Researcher: The target is carbon monoxide dehydrogenase subunit G, from Pseudonocardiaceae: MITLTGRFDTPADAAALLALHGGPEALAAVPTLRGVRRDASGGIRAAFSPRGTFVPMPFALTVSVERASATGAQLAVRATRGQTAVDVQLRLGFEPSTSGTTVSWAADVSVRGTGATVGQRVVRDLVYAAIDEILRDTAAVA

The starting binder is a nanobody: QVQLQESGGGLVQAGGSLRLSCAASGNTSGIGDMGWYRQAPGKEREFVAAISWDGLTAYADSVKGRFTISRDNAKNTVYLQMNSLKPEDTAVYYCASGRRGYWGQGTQVTVSS

Computed backbone of the complex, before any changes:
Amino acid sequence: MITLTGRFDTPADAAALLALHGGPEALAAVPTLRGVRRDASGGIRAAFSPRGTFVPMPFALTVSVERASATGAQLAVRATRGQTAVDVQLRLGFEPSTSGTTVSWAADVSVRGTGATVGQRVVRDLVYAAIDEILRDTAAVA
Amino acid sequence: QVQLQESGGGLVQAGGSLRLSCAASGNTSGIGDMGWYRQAPGKEREFVAAISWDGLTAYADSVKGRFTISRDNAKNTVYLQMNSLKPEDTAVYYCASGRRGYWGQGTQVTVSS
């Protein structure tokens, strides 16, 4: 288990960020995502290729929203590829700022399978970059 | 900063074999996928092979079955085993990181007929 945190500013307000939860069609504009759709349980599925991917096999991404409000969200995320599984418990906070919203995030990350044999430092940096980039890209389409 | 250093190039007869190495040093955290590209005189740099951080591989069609990419995470090193070499494999071979865009200086491979 690795714990990661980050934060960034976005011009989107909390209502715009929350609207992505209710209507995820805008997520199709996120450059690292393909095939964004809802599943039968109301969660989101997509194919995810992190930036810097040379090998043409995306992760199958599943996102379950456990709570969402004007102040934040809690998401359960699973990413799988080959024999690698990455589970992320993601907590978001939305705070108003002078130019929009400051998004804070905290992630508890577990890697299983073939990816678990890679050292924790490698996983930490790769997963941090992936979370930071996808969250920023997502906020930008709000 | 990350430095990528290729080695193992040289002159070999057609049908022969070479093994290239790419050693990564410096702050290698978050390097991710690694790959080999090559550039022949007068041509654009082209993809040869890649290996993901979790061990998946991809190859250009022109090298499938002849080249094998592997990585040793303990040594921070990526290898390209090149078998059944052809004169058209003659090029400077570059190691690259997929994330952050680092490149090595290249190593010359020359395959004589």

Where is the site?

Modeller: It spans the target's Phe54 loop, strand residues Arg81 and Thr84, the loop around Gly115, and a helix bearing Asp125 and Leu126. Numbering is sequential along each chain, not by an antibody scheme. Every structure and binding effect here is computed, not measured.

Researcher: Call the best binder so far the reference. How does binding shift, if at all, with the substitutions Asp54 to Glu, Leu56 to Gln and Thr57 to Gly?

Modeller: Sharply downward, in the prediction. In the reference's CDR2 loop, Asp54 forms a salt bridge with target Arg81 and a hydrogen bond to target Thr84, while Leu56 rests against target Met57 and Arg81. Longer Glu may misplace the charge, but the mutant cannot be placed reliably.

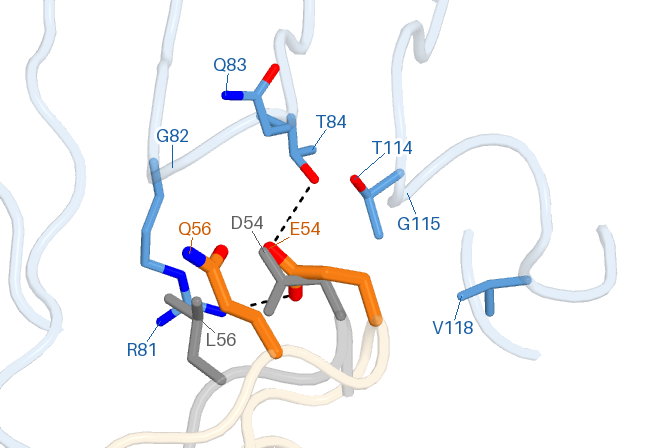
Asp54 to Glu and Leu56 to Gln near target Arg81 and Thr84, with old side chains gray, new ones orange and target residues blue. Here and below, any dashes link polar atoms that lie close in one sampled model; a bond that most other predictions lack is treated as absent in the text.

Researcher: Are Gly30 to Leu, Asp33 to Glu, Asp54 to Ser and Gly98 to Ala likely to reinforce the interaction?

Modeller: No, they are predicted to undermine it badly. Binder Asp33, in CDR1, hydrogen-bonds to the backbone of target Phe54 and Val55. Lengthening it while removing binder Asp54's charge may loosen both anchors, though the new contacts are uncertain.

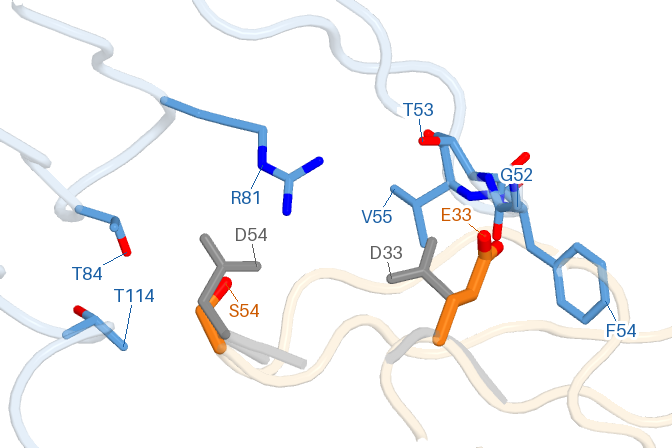
Asp33 to Glu and Asp54 to Ser, overlaid on the reference pose near target Phe54 and Arg81.

Researcher: True or false: with Gly32 to Asp, Ser52 to Asn, Asp54 to Ser and Ala96 to Ser, binding stays about equal?

Modeller: False; predicted binding is far worse. Ser cannot keep the salt bridge to target Arg81, and binder Ser52 and Ala96 lie against target Val55 and Phe54, where added polarity may be unwelcome. No dependable structure shows which matters.

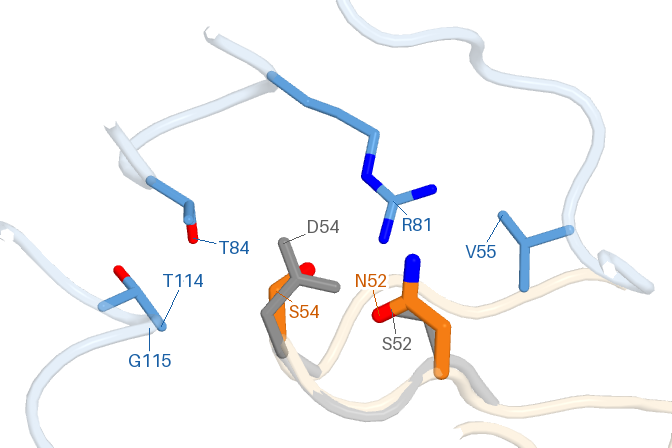
Asp54 to Ser and Ser52 to Asn, overlaid near target Arg81 and Val55.

Researcher: Does the mutant with Gly35 to Ser, Ser52 to Asn, Gly98 to Pro and Arg99 to Leu bind more tightly?

Modeller: No, modelled binding is much weaker. Both binder glycines graze target Phe54, and CDR3's Arg99 pairs with target Glu133. Leu removes that charge and Pro may distort the loop, but the mutant's placement is unresolved.

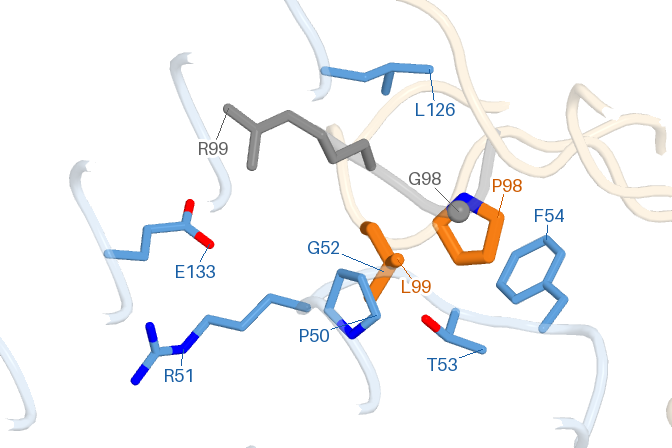
Arg99 to Leu and Gly98 to Pro, overlaid near target Phe54 and Glu133.

Researcher: Hypothetically, would Gly30 to Lys, Ala50 to Met, Leu56 to Trp and Thr57 to Phe make binding worse or better?

Modeller: Far worse, by prediction. Binder Ala50 already meets target Phe54, and binder Leu56 meets target Met57 and Arg81. Larger side chains may crowd these spots; no convincing bound arrangement emerges.

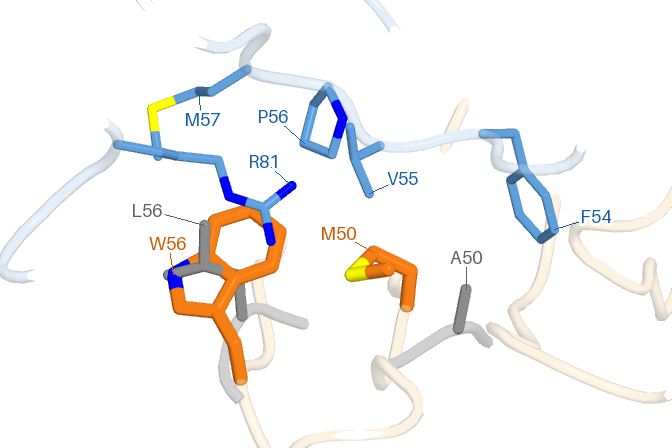
Leu56 to Trp and Ala50 to Met near target Phe54, Met57 and Arg81.

Researcher: Should I prioritize Ser29 to Asp, Gly35 to Asp and Gly98 to Lys?

Modeller: No, expected binding falls steeply. Binder Ser29 hydrogen-bonds to target Asp125, which could repel another Asp, and the other substitutions put charges near target Phe54's nonpolar ring. Where the mutant sits is unclear.

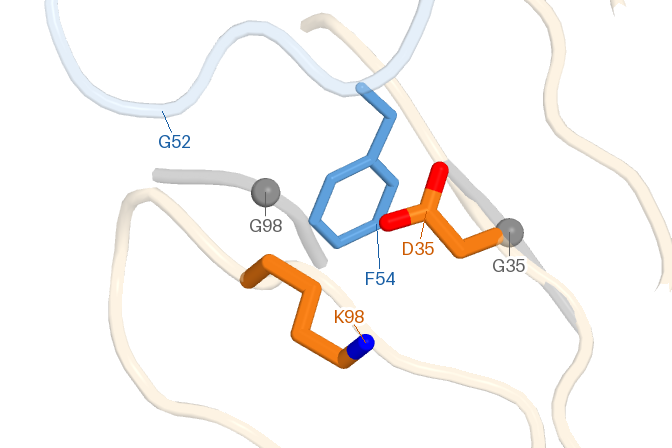
Gly98 to Lys and Gly35 to Asp, overlaid near target Gly52 and Phe54.

Researcher: How does binding shift with Asp33 to Met and Gly35 to Ile?

Modeller: Far downward, as computed. Met's side chain cannot replace Asp33's hydrogen bonds to the target backbone, and branched Ile may crowd target Phe54. Lacking a trustworthy mutant structure, that is inference.

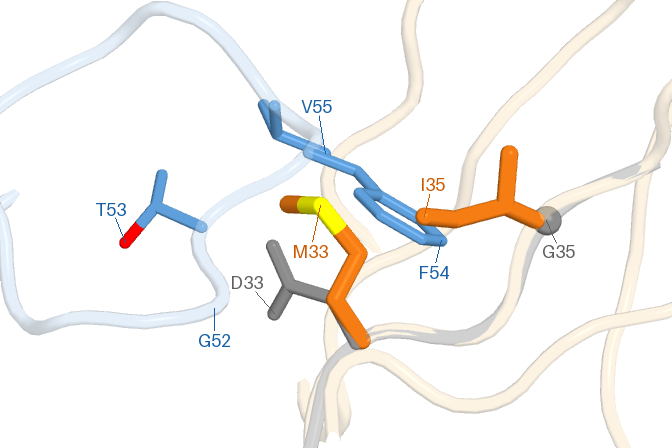
Asp33 to Met and Gly35 to Ile, overlaid near target Phe54 and Val55.

Researcher: Are Ser52 to Tyr and Gly98 to Ala likely to reinforce the interaction?

Modeller: Yes, that is the prediction, and this mutant becomes the reference. Ser52 simply leans on target Val55; Tyr hydrogen-bonds to that residue's backbone and reaches target Met57. Ala98 fits against target Thr53 and Phe54, and framework Phe47 joins the interface. Fuller coverage of this loop may outweigh the lost bonds from binder Ser29 to target Asp125 and binder Asp33 to target Phe54.

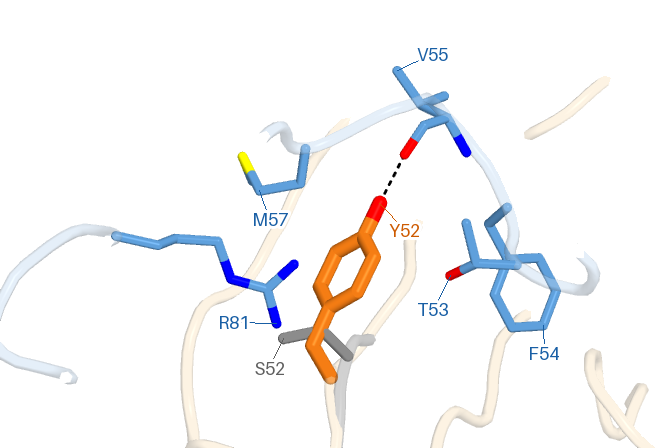
Ser52 to Tyr near target Val55 and Met57.

Researcher: True or false: Tyr52 to Phe, Thr57 to Phe, Ser97 to Gly and Ala98 to Leu leave binding about equal?

Modeller: False; it is predicted to be much worse. Binder Phe52 still contacts the target but lacks Tyr's hydroxyl and loses the hydrogen bond. Leu98 gives up Ala's fit against target Thr53 and Phe54, and binder Asp33 and Ala50 also lose their hold on that ring.

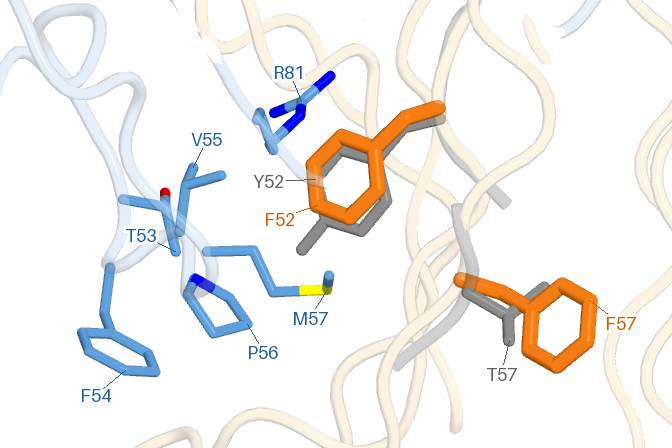
Tyr52 to Phe and Thr57 to Phe near target Val55, Met57 and Arg81.

Researcher: Do Tyr52 to Met, Asp54 to Ser and Arg99 to Trp give tighter binding than the reference?

Modeller: No, computed binding is far weaker. The binder loses Tyr52's hydroxyl and Asp54's charge, and bulky Trp might disturb Arg99's backbone bond with target Gly52. Replacement contacts cannot be assigned.

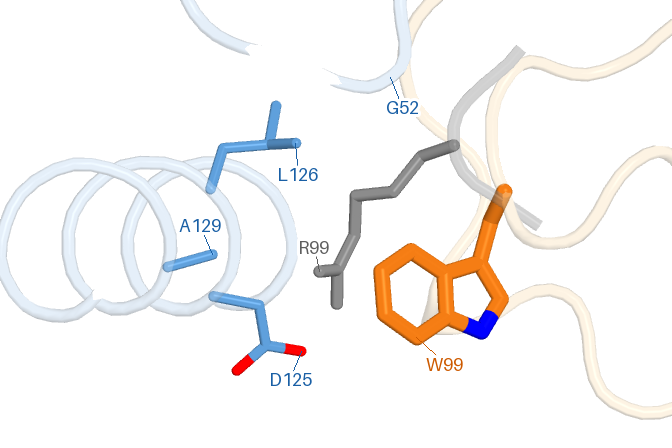
Arg99 to Trp, overlaid near target Gly52, Asp125 and Leu126.

Researcher: Would Asp54 to Asn with Ala98 to Leu be worse or better?

Modeller: Much worse, the prediction says. Asn keeps Asp's shape but cannot form the salt bridge with target Arg81, and Leu may be too large beside target Thr53 and Phe54. Either could explain it, and the bound geometry is uncertain.

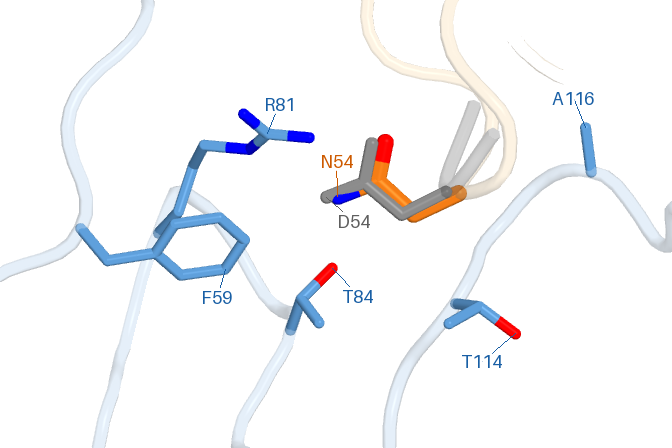
Asp54 to Asn, overlaid near target Arg81 and Thr84.

Researcher: Should Gly30 to Ile, Gly35 to Lys, Gly55 to Asp and Ala58 to Tyr get priority?

Modeller: No, predicted binding drops greatly. These small binder residues only brush the target, at Val122, Phe54, Ala116 and Met57 respectively. Light contact need not mean spare room, though no reliable structure confirms crowding.

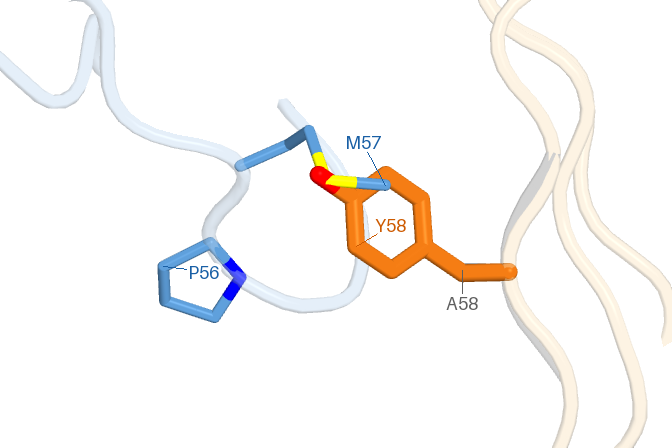
Ala58 to Tyr, overlaid near target Pro56 and Met57.

Researcher: How does binding shift with Gly30 to Glu, Gly32 to Asp and Ala98 to Gly?

Modeller: Upward, as modelled, making this the reference. Binder Asp32 settles against target Leu126, which Gly only grazes, while Glu30 makes no lasting contact. Gly98 trades Ala's packing for a backbone hydrogen bond to target Thr53. Binder Tyr37 and Trp103 also engage that threonine, though Asp33 lets go of it, and binder Tyr52 gains contact with target Phe54. No single substitution can take the credit.

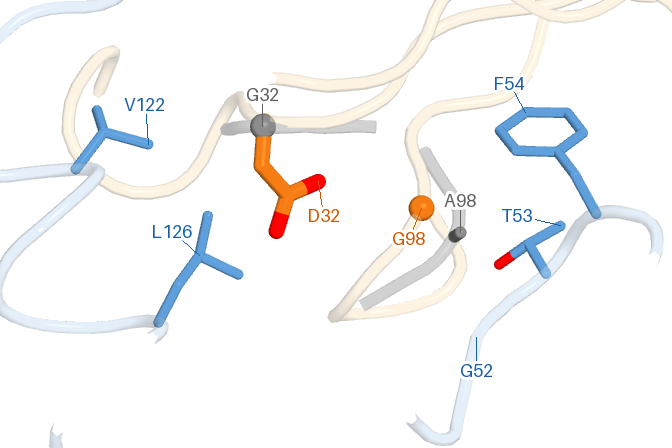
Ala98 to Gly and Gly32 to Asp near target Thr53 and Leu126.

Researcher: Might Asp32 to Tyr, Gly35 to Arg, Thr57 to Leu and Gly98 to Arg reinforce the interaction?

Modeller: No, they are expected to undermine it severely. Long, charged arginines replace glycines beside target Thr53 and Phe54, plausibly obstructing that loop, and Tyr may upset the contact with target Leu126. The mutant has no clear placement.

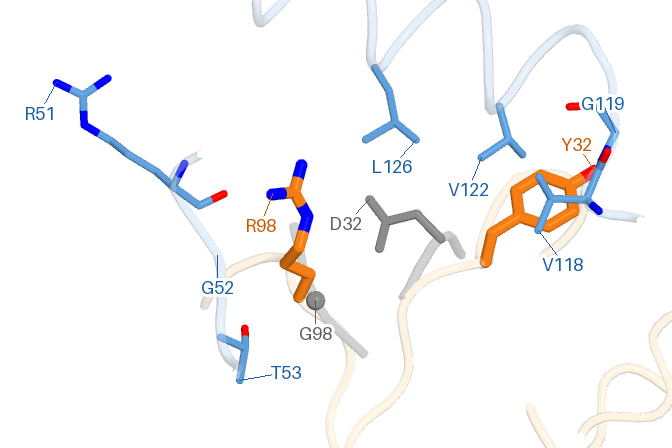
Gly98 to Arg and Asp32 to Tyr, overlaid near target Thr53 and Leu126.

Researcher: True or false: Ser29 to Ile, Leu56 to Ile, Thr57 to Arg and Ser97 to Thr leave binding about equal?

Modeller: False; predicted binding improves, and all are kept. Ile29 extends Ser's contact with target Arg121 to Asp125. Thr97's backbone hydrogen-bonds to target Thr53, which Ser only skims. Ile56 keeps target Arg81 but stops packing against target Met57, which binder Arg57 just brushes. Binder Arg99 gains a salt bridge with target Asp125 and contact with Ala129, so a better grip on the helix may contribute.

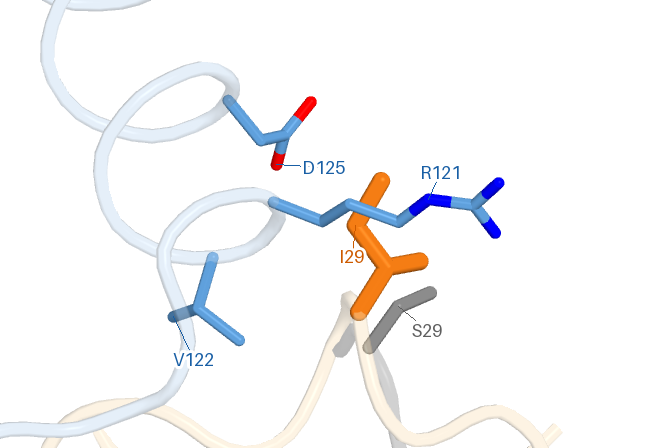
Ser29 to Ile near target Arg121, Val122 and Asp125.

Researcher: Which design is best overall?

Modeller: That last mutant, predicted to bind far better than the start. It carries Ile29, Glu30, Asp32, Tyr52, Ile56, Arg57 and Thr97: QVQLQESGGGLVQAGGSLRLSCAASGNTIEIDDMGWYRQAPGKEREFVAAIYWDGIRAYADSVKGRFTISRDNAKNTVYLQMNSLKPEDTAVYYCATGRRGYWGQGTQVTVSS

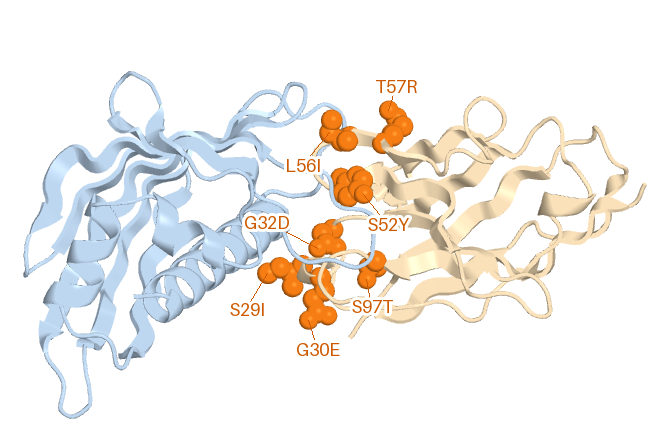
The final complex, with the target pale blue, the binder pale orange and side chains that differ from the start as orange spheres.

Researcher: What does this target want from a binder?

Modeller: The predictions favor surrounding target Phe54 with the binder's aromatic Tyr37, Phe47 and Tyr52 and small Ala50 and Ala96, while Tyr37, Tyr52 and the CDR3 backbone hydrogen-bond to its loop. They favor binder Asp54 facing target Arg81 and Thr84 and, along the helix, the binder's hydrophobic Ile29 and Trp53, with Arg99 opposite target Asp125.

They argue against replacing binder Asp33, Gly35 or Asp54, losing Tyr52's hydroxyl, or exceeding Ala's size at position 98. Since every mutant combines substitutions, each single-position preference is an inference.